Engineer: The target is peptide deformylase: MALREIIILPDKQLRLVSKPIEKVTTEIRKLADDMFETMYDAPGIGLAAIQIAQPLRLITMDLAKRDENGETKPEPRVFINPEVIASSEELSVYEEGCLSIPEYYEEVERPAKVRVRFTDLDGKVHEEDAEGLYATCIQHEIDHLNGVLFVDYLSKLKRDRVLKKFEKAAKRAE

The starting minibinder is: MFLESFGDEDIAEKFLAAIIYYAERGREEAMERIVKKLEEFAEKNPENAEKFKKRLAKLLEKIRKR

Analyst: All structures and binding outcomes here are computational predictions, and none has been measured.

Engineer: The first design combines Glu4His in the binder's opening loop, Glu13Trp and Phe15Asp in helix 1, and Arg33Ala in helix 2. How does it fare?

Analyst: It is predicted to impair binding severely, so the starting design stays. Originally, Glu13 forms a salt bridge with target Arg66, Arg33 pairs with target Glu37 and Asp41, Phe15 rests on target Pro43, and Glu4 makes a backbone hydrogen bond with target Glu95. The mutant cannot be placed reliably on the target. Losing charge pairs and a nonpolar contact could explain that, but no single mutation can be blamed.

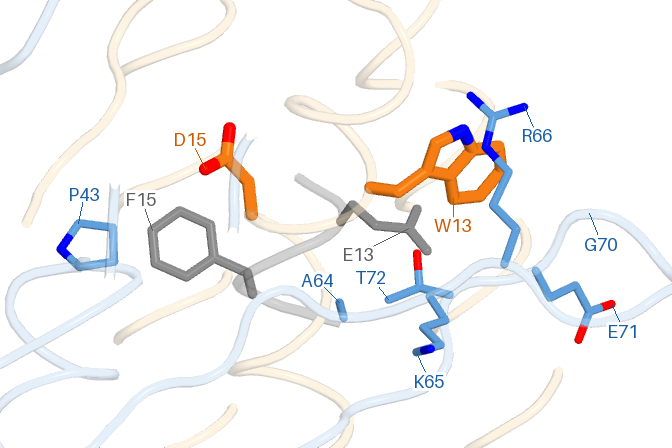
Glu13Trp and Phe15Asp near target Pro43, Arg66 and Thr72, with old side chains gray, new ones orange and target residues blue. Throughout, dashed lines are the polar contacts of just the one model drawn; the text follows the consensus of the predictions, so the two can differ.

Engineer: What about Tyr21Trp, Ile34Lys and Lys62Arg, one in each helix?

Analyst: That design is inferior by the score and is dropped. Trp21 keeps target Phe36 and Tyr40 but trades Pro76 for Met1. Lys34 hydrogen-bonds to the backbone of target Tyr40 and Asp41, which Ile34 only grazes, and Arg62 preserves the salt bridge to target Glu71. Although new charge pairs form elsewhere, binder Tyr22, Arg33 and Lys37 lose contacts around this target helix, which may outweigh the gains.

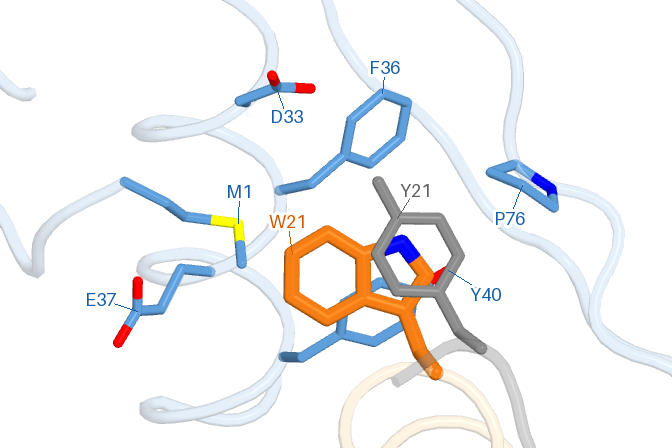
Tyr21Trp beside target Met1, Phe36, Tyr40 and Pro76.

Engineer: And Phe2His alone, in the opening loop?

Analyst: Predicted binding is about the same, so Phe2 stays. Histidine retains the backbone hydrogen bond to target Gly97, touches Leu99 and adds a hydrogen bond to Tyr105. Binder Glu4 loses its backbone bond to target Glu95, so the changes may cancel.

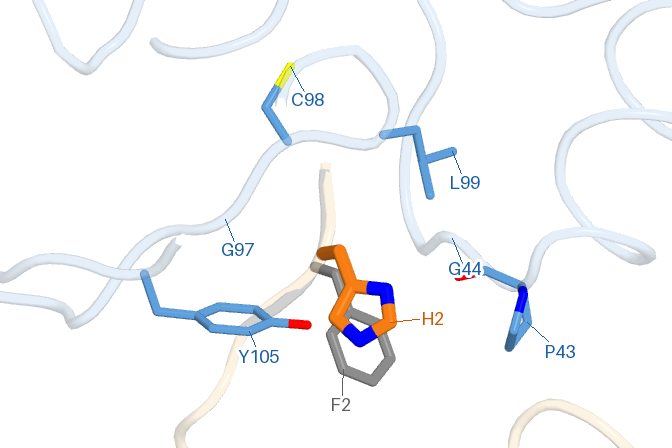
Phe2His near target Gly97, Leu99 and Tyr105.

Engineer: What happens with Lys14Ile in helix 1, plus Arg55Trp and Lys62His in helix 3?

Analyst: The design is level by the score and is not kept. Ile14 exchanges lysine's hydrogen bonds to the backbone of target Leu63 and Ala64 for packing against Tyr40 and Pro43. Trp55 lies against target Arg66, removing a positive charge from beside it, but His62 gives up the salt bridge to target Glu71.

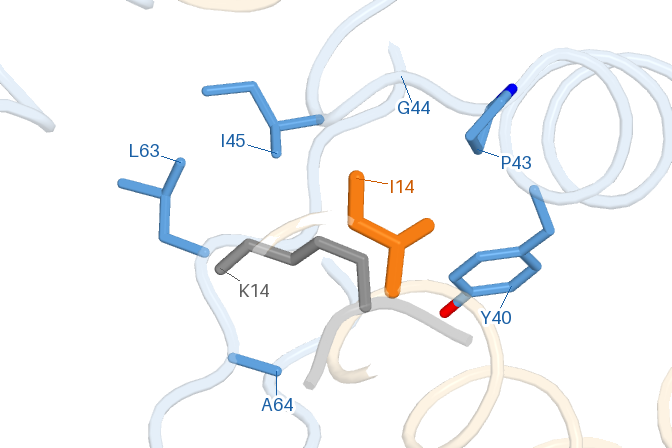
Lys14Ile among target Tyr40, Pro43, Ile45, Leu63 and Ala64.

Engineer: How about the loop mutations Phe6Gln and Arg27Lys, with Tyr22Phe in helix 1?

Analyst: They leave predicted binding essentially unchanged, and the starting design remains. Gln6 loses phenylalanine's contact with target Ile45. Phe22, lacking a hydroxyl, cannot hydrogen-bond to the backbone of target Glu37, but it gains contact with target Met1. Lys27 touches that methionine just as arginine does.

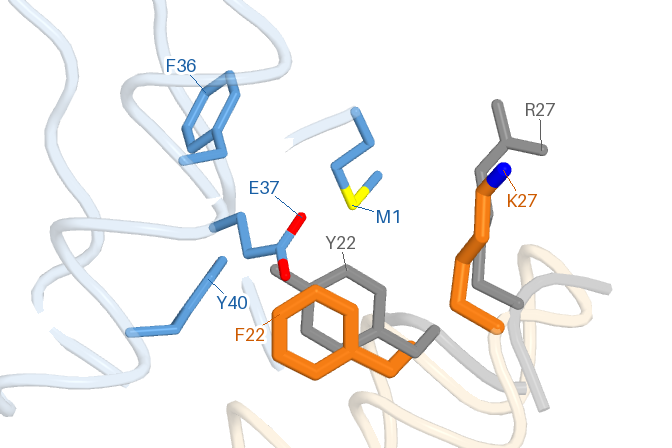
Tyr22Phe and Arg27Lys near target Met1, Glu37 and Tyr40.

Engineer: What does Tyr22His do by itself?

Analyst: It is predicted to improve binding, giving the best design so far. The smaller ring gives up target Tyr40 and the hydrogen bond to the Glu37 backbone, and sits against target Met1 and Glu37. Binder Arg27 also gains a salt bridge with target Asp33. Phenylalanine reaches target Met1 too, so that contact may not be the whole explanation; a compact polar ring may suit this acidic neighborhood.

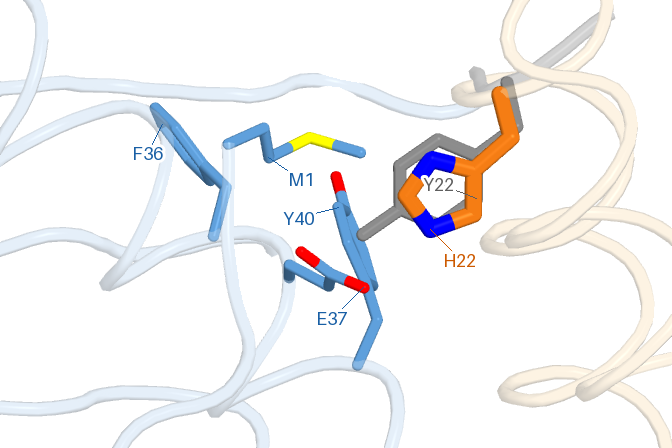
Tyr22His beside target Met1, Glu37 and Tyr40.

Engineer: With His22 in place, what comes of Glu4Gly in the opening loop?

Analyst: The result is superior by the score, and Gly4 is carried forward. Glutamate's packing against target Glu95 and Tyr105 disappears, but the backbone hydrogen bond to Glu95 survives. Binder Phe2 leaves target Pro43 and settles against Gly97, Cys98 and Leu99. Glycine's flexibility may let the loop fit better, and removing a negative charge beside Glu95 may also help.

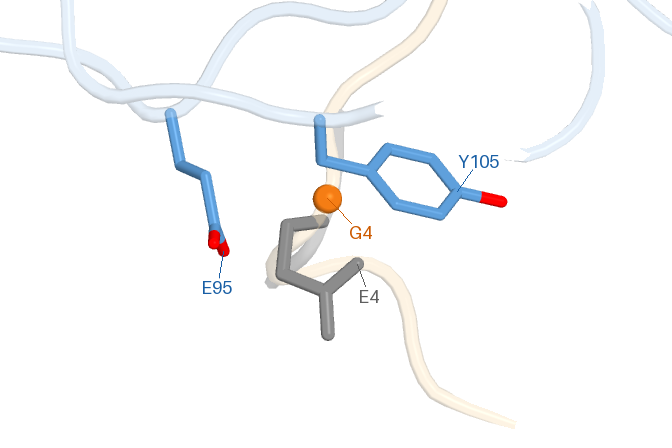
Glu4Gly next to target Glu95 and Tyr105.

Engineer: Next come Glu13Gln, Lys14Val and Phe15Tyr in helix 1, with Arg27Glu in the following loop. What is the outcome?

Analyst: Together they are predicted to improve binding, and all are kept. Gln13 loses the salt bridge to target Arg66, but keeps the hydrogen bond to Thr72 and adds others to the backbone of Ala64 and Lys65. Its amide can donate hydrogen bonds, which a carboxylate cannot. Val14 gives up lysine's contacts and joins Tyr15 on target Pro43. Glu27 still touches target Met1, while binder Arg25 takes over the pairing with target Asp33. The credit cannot be divided among the mutations.

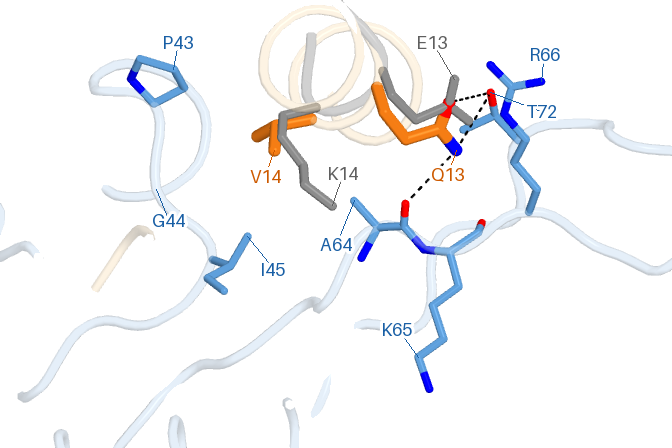
Glu13Gln and Lys14Val near target Pro43, Ala64, Lys65, Arg66 and Thr72.

Engineer: What of Gly4Asn in the loop, with Glu9Lys and Ile20Val in helix 1?

Analyst: This combination is predicted to impair binding and is set aside. Asn4 packs against target Glu95 and Tyr105 and hydrogen-bonds to Glu95, but glycine's backbone-to-backbone bond is gone. Reversing the charge at position 9 breaks a salt bridge with target Arg66, and the shorter Val20 keeps target Pro74 but loses Thr72. Any of these losses could contribute.

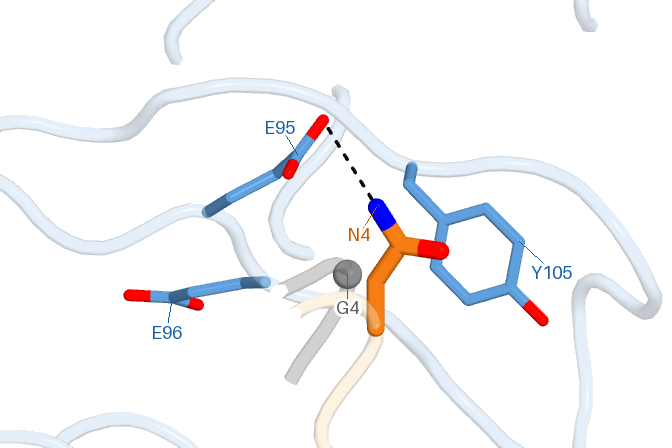
Gly4Asn beside target Glu95, Glu96 and Tyr105.

Engineer: And the loop mutation Phe6Gln on its own?

Analyst: By the score it makes little difference, so Phe6 remains. Contact with target Ile45 goes, and glutamine only brushes Glu95, while binder Ser5 gains a hydrogen bond to that glutamate. The aromatic ring appears dispensable.

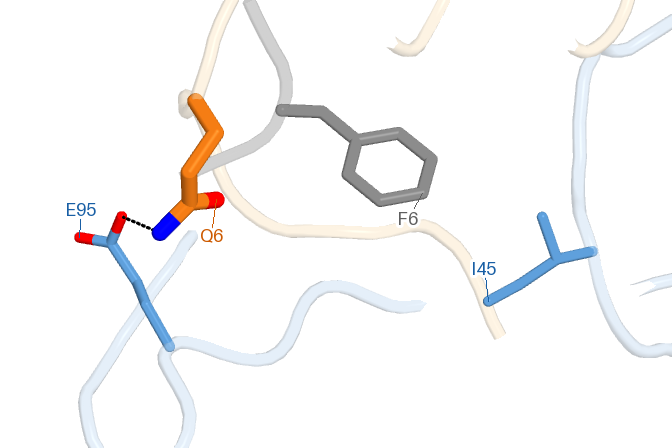
Phe6Gln with target Ile45 and Glu95.

Engineer: How do Phe2Asp in the loop, Ala18Gly in helix 1 and Ile34Leu in helix 2 fare?

Analyst: They are superior by the score as a group, making this the best design so far. Asp2 keeps the backbone bond to target Gly97 and lies against Leu99 and Tyr105. Gly18 nearly loses alanine's contact with target Tyr40, while Leu34 reaches that ring as well as Asp41. Binder Val14 also gains Tyr40. Removing a methyl group may let the neighbors close around the tyrosine, though no mutation is isolated here.

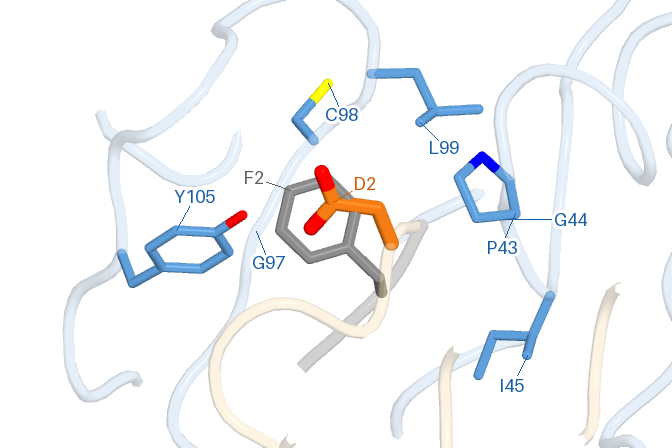
Phe2Asp near target Gly97, Leu99 and Tyr105.

Engineer: What about Arg66Gln, at the binder's C-terminus?

Analyst: Predicted binding holds steady, and the mutation is not adopted. Neither side chain makes lasting contact with the target, which fits the lack of effect.

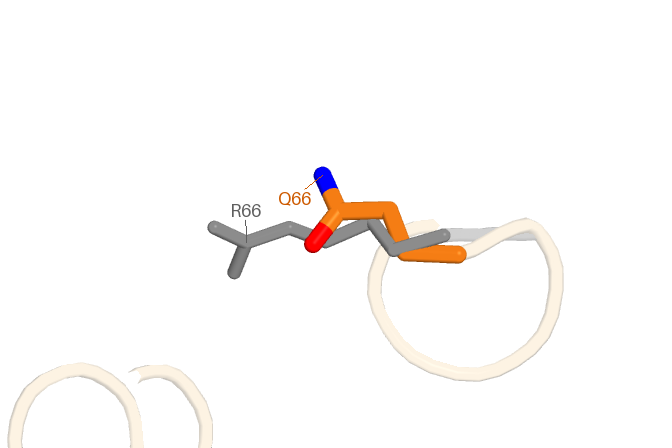
Binder Arg66Gln, with no target residue close enough to draw.

Engineer: And Ile11Val in helix 1?

Analyst: The two designs are comparable by the score, so Ile11 stays. Either residue only skims target Pro43, leaving little for a missing carbon to change. Binder Ser5 gains a hydrogen bond to target Glu95 without evident benefit.

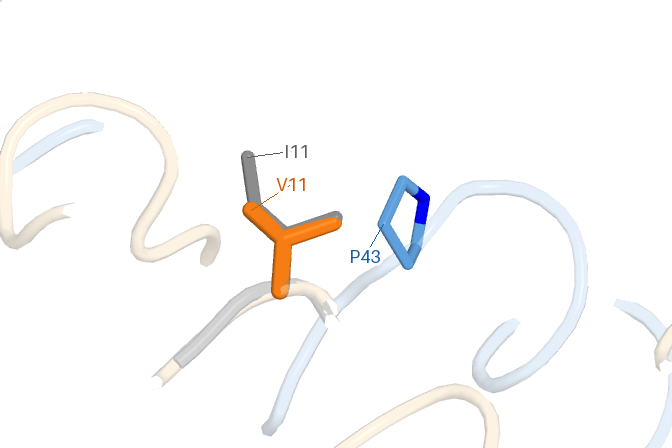
Ile11Val near target Pro43.

Engineer: What does Gly18Tyr do in the same helix?

Analyst: It is far inferior by the score, and glycine stays. Where glycine hardly meets target Tyr40, tyrosine contacts Tyr40, Pro43 and Asp62 and hydrogen-bonds to the backbone of Gly44 and Asp62. However, binder Val14 loses target Tyr40 and Pro43, and binder Leu3 loses target Ile45. The bulky ring probably acts as a wedge, making its own contacts at the expense of the surrounding fit.

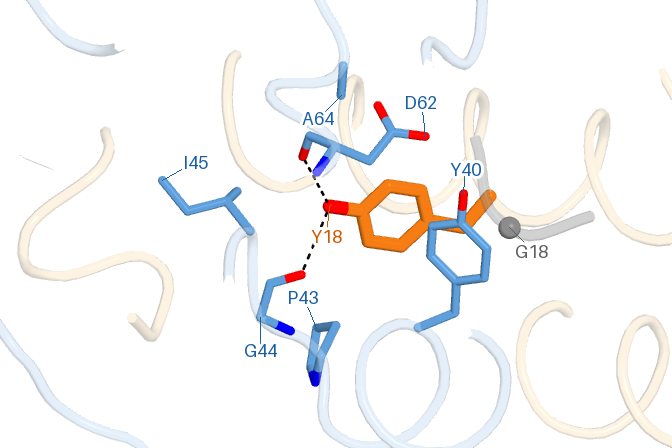
Gly18Tyr among target Tyr40, Pro43, Gly44 and Asp62.

Engineer: How about Ala30Pro, early in helix 2?

Analyst: No real change in binding is predicted, so Ala30 is retained. Proline keeps the contact with target Glu37 and adds target Met1, but binder His22 loses that methionine. It looks like an even exchange.

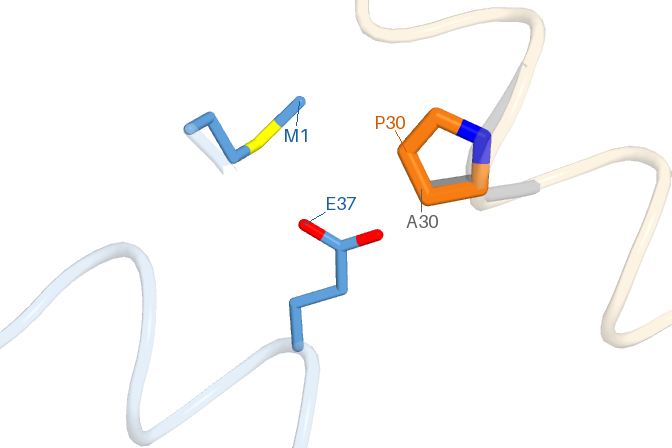
Ala30Pro beside target Met1 and Glu37.

Engineer: And Lys58Arg in helix 3?

Analyst: It roughly ties with the best design so far, which keeps Lys58. Both residues form a salt bridge with target Glu71, suggesting that either positive group serves.

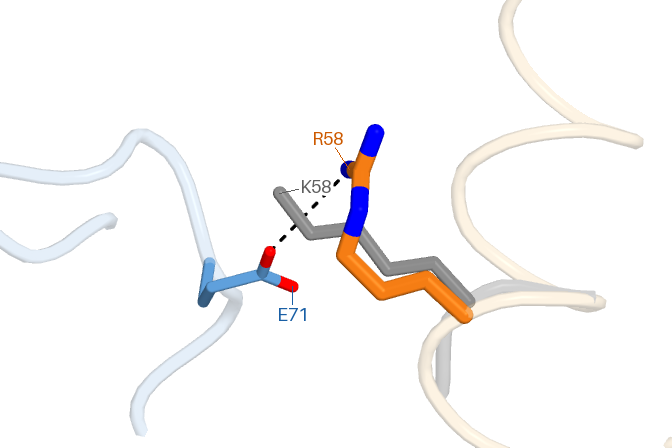
Lys58Arg with target Glu71.

Engineer: What happens when Asp2His and Ser5Gly in the loop accompany Leu16Phe and Ile20Val in helix 1?

Analyst: Predicted binding is much the same, and none is carried forward. His2 reproduces aspartate's contacts, and Phe16 rests on target Thr72 as leucine does. Gly5 loses serine's hydrogen bond to the backbone of target Glu95, and Val20 loses target Thr72. These losses are either minor or offset by shifts elsewhere.

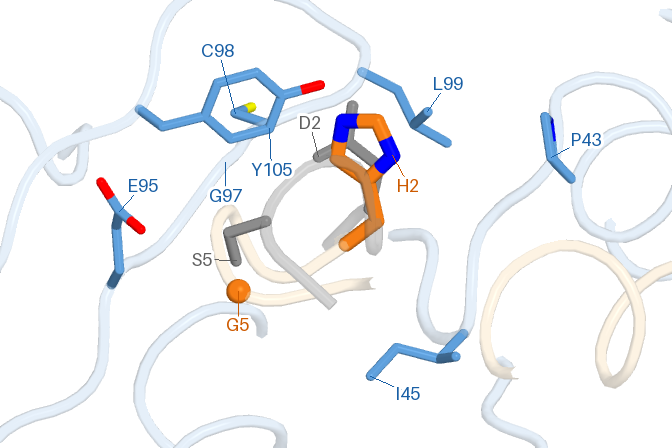
Asp2His and Ser5Gly near target Glu95, Gly97, Leu99 and Tyr105.

Engineer: What about Tyr21Lys in helix 1?

Analyst: It is about equal by the score, and Tyr21 stays. Lysine touches target Phe36, Tyr40 and Pro76 just as tyrosine does, presumably using its long hydrocarbon stem in place of the ring.

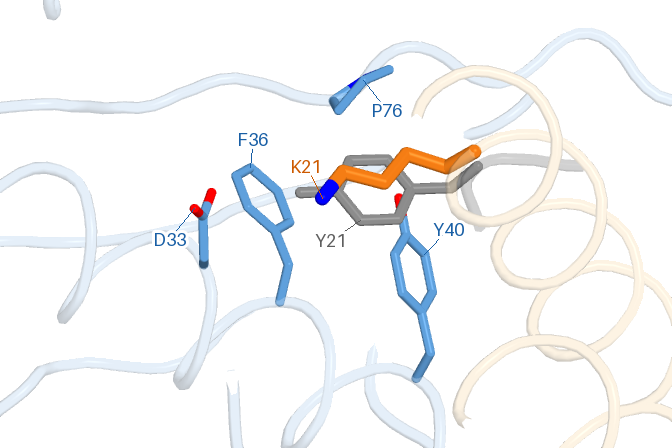
Tyr21Lys beside target Phe36, Tyr40 and Pro76.

Engineer: And Tyr15Arg, also in helix 1?

Analyst: That mutation is predicted to impair binding, so tyrosine is kept. Arginine still touches target Pro43 and adds hydrogen bonds to the backbone of Tyr40 and Asp41, so the contacts alone do not explain the result. An aromatic face may simply suit proline better than a flexible, charged chain does.

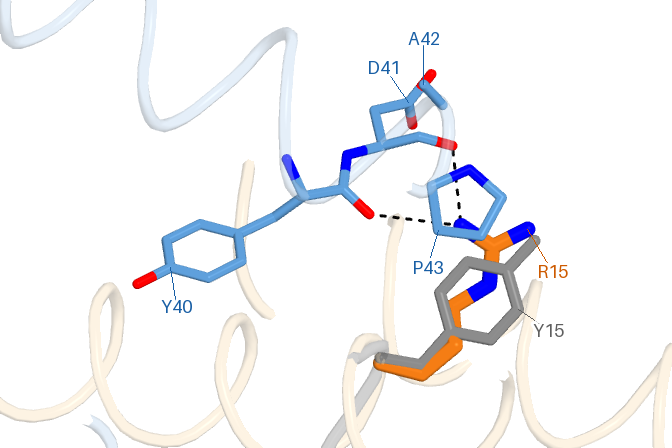
Tyr15Arg near target Tyr40, Asp41 and Pro43.

Engineer: Which design is best overall?

Analyst: The one carrying Phe2Asp, Glu4Gly, Glu13Gln, Lys14Val, Phe15Tyr, Ala18Gly, Tyr22His, Arg27Glu and Ile34Leu. It is far superior to the start by the score, and its interface is predicted with confidence. Its sequence is: MDLGSFGDEDIAQVYLAGIIYHAERGEEEAMERLVKKLEEFAEKNPENAEKFKKRLAKLLEKIRKR

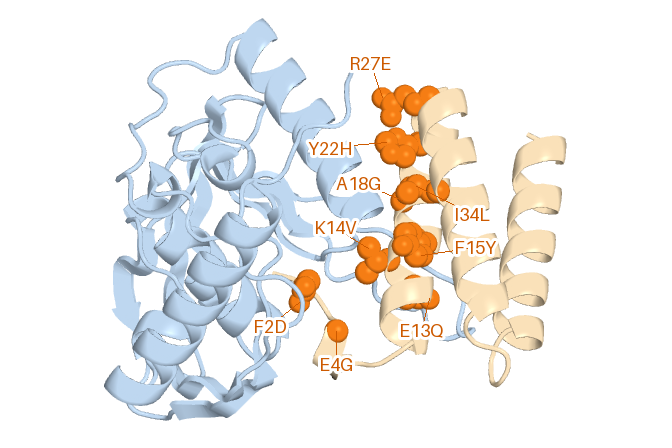
The whole final complex, with the target pale blue, the binder pale orange and side chains that differ from the start as orange spheres.

Engineer: So what does this target want from a binder?

Analyst: The predictions favor an opening loop held by backbone hydrogen bonds. Binder Met1 bonds to target Ile45, Gly46 and Glu141 and nestles against Cys137 and His140, though no design tests replacing it. Position 2 bonds to target Gly97 whether it is phenylalanine, histidine or aspartate. At position 4, glycine is favored over glutamate.

Along helix 1, they favor a close fit around target Tyr40 and Pro43: a compact nonpolar residue at 14, an aromatic at 15 and a tiny one at 18, supported by leucine at 34 in helix 2. Position 21 accepts tyrosine or lysine, and histidine is favored at 22. Glutamine at 13 supplies hydrogen bonds to the target backbone. The choices at 13, 14 and 34 rest on combined mutations and are less certain.

Around this core, the favored design pairs Glu9 with target Arg66, Arg33 with target Glu37 and Asp41, Lys37 with target Asp41, and Lys58 and Lys62 with target Glu71. The predictions argue against bulk at 18 and charge at 15, and more tentatively against removing the charge pairs at 9 and 33. Extra contacts from one side chain do not ensure better predicted binding, especially when its neighbors lose theirs.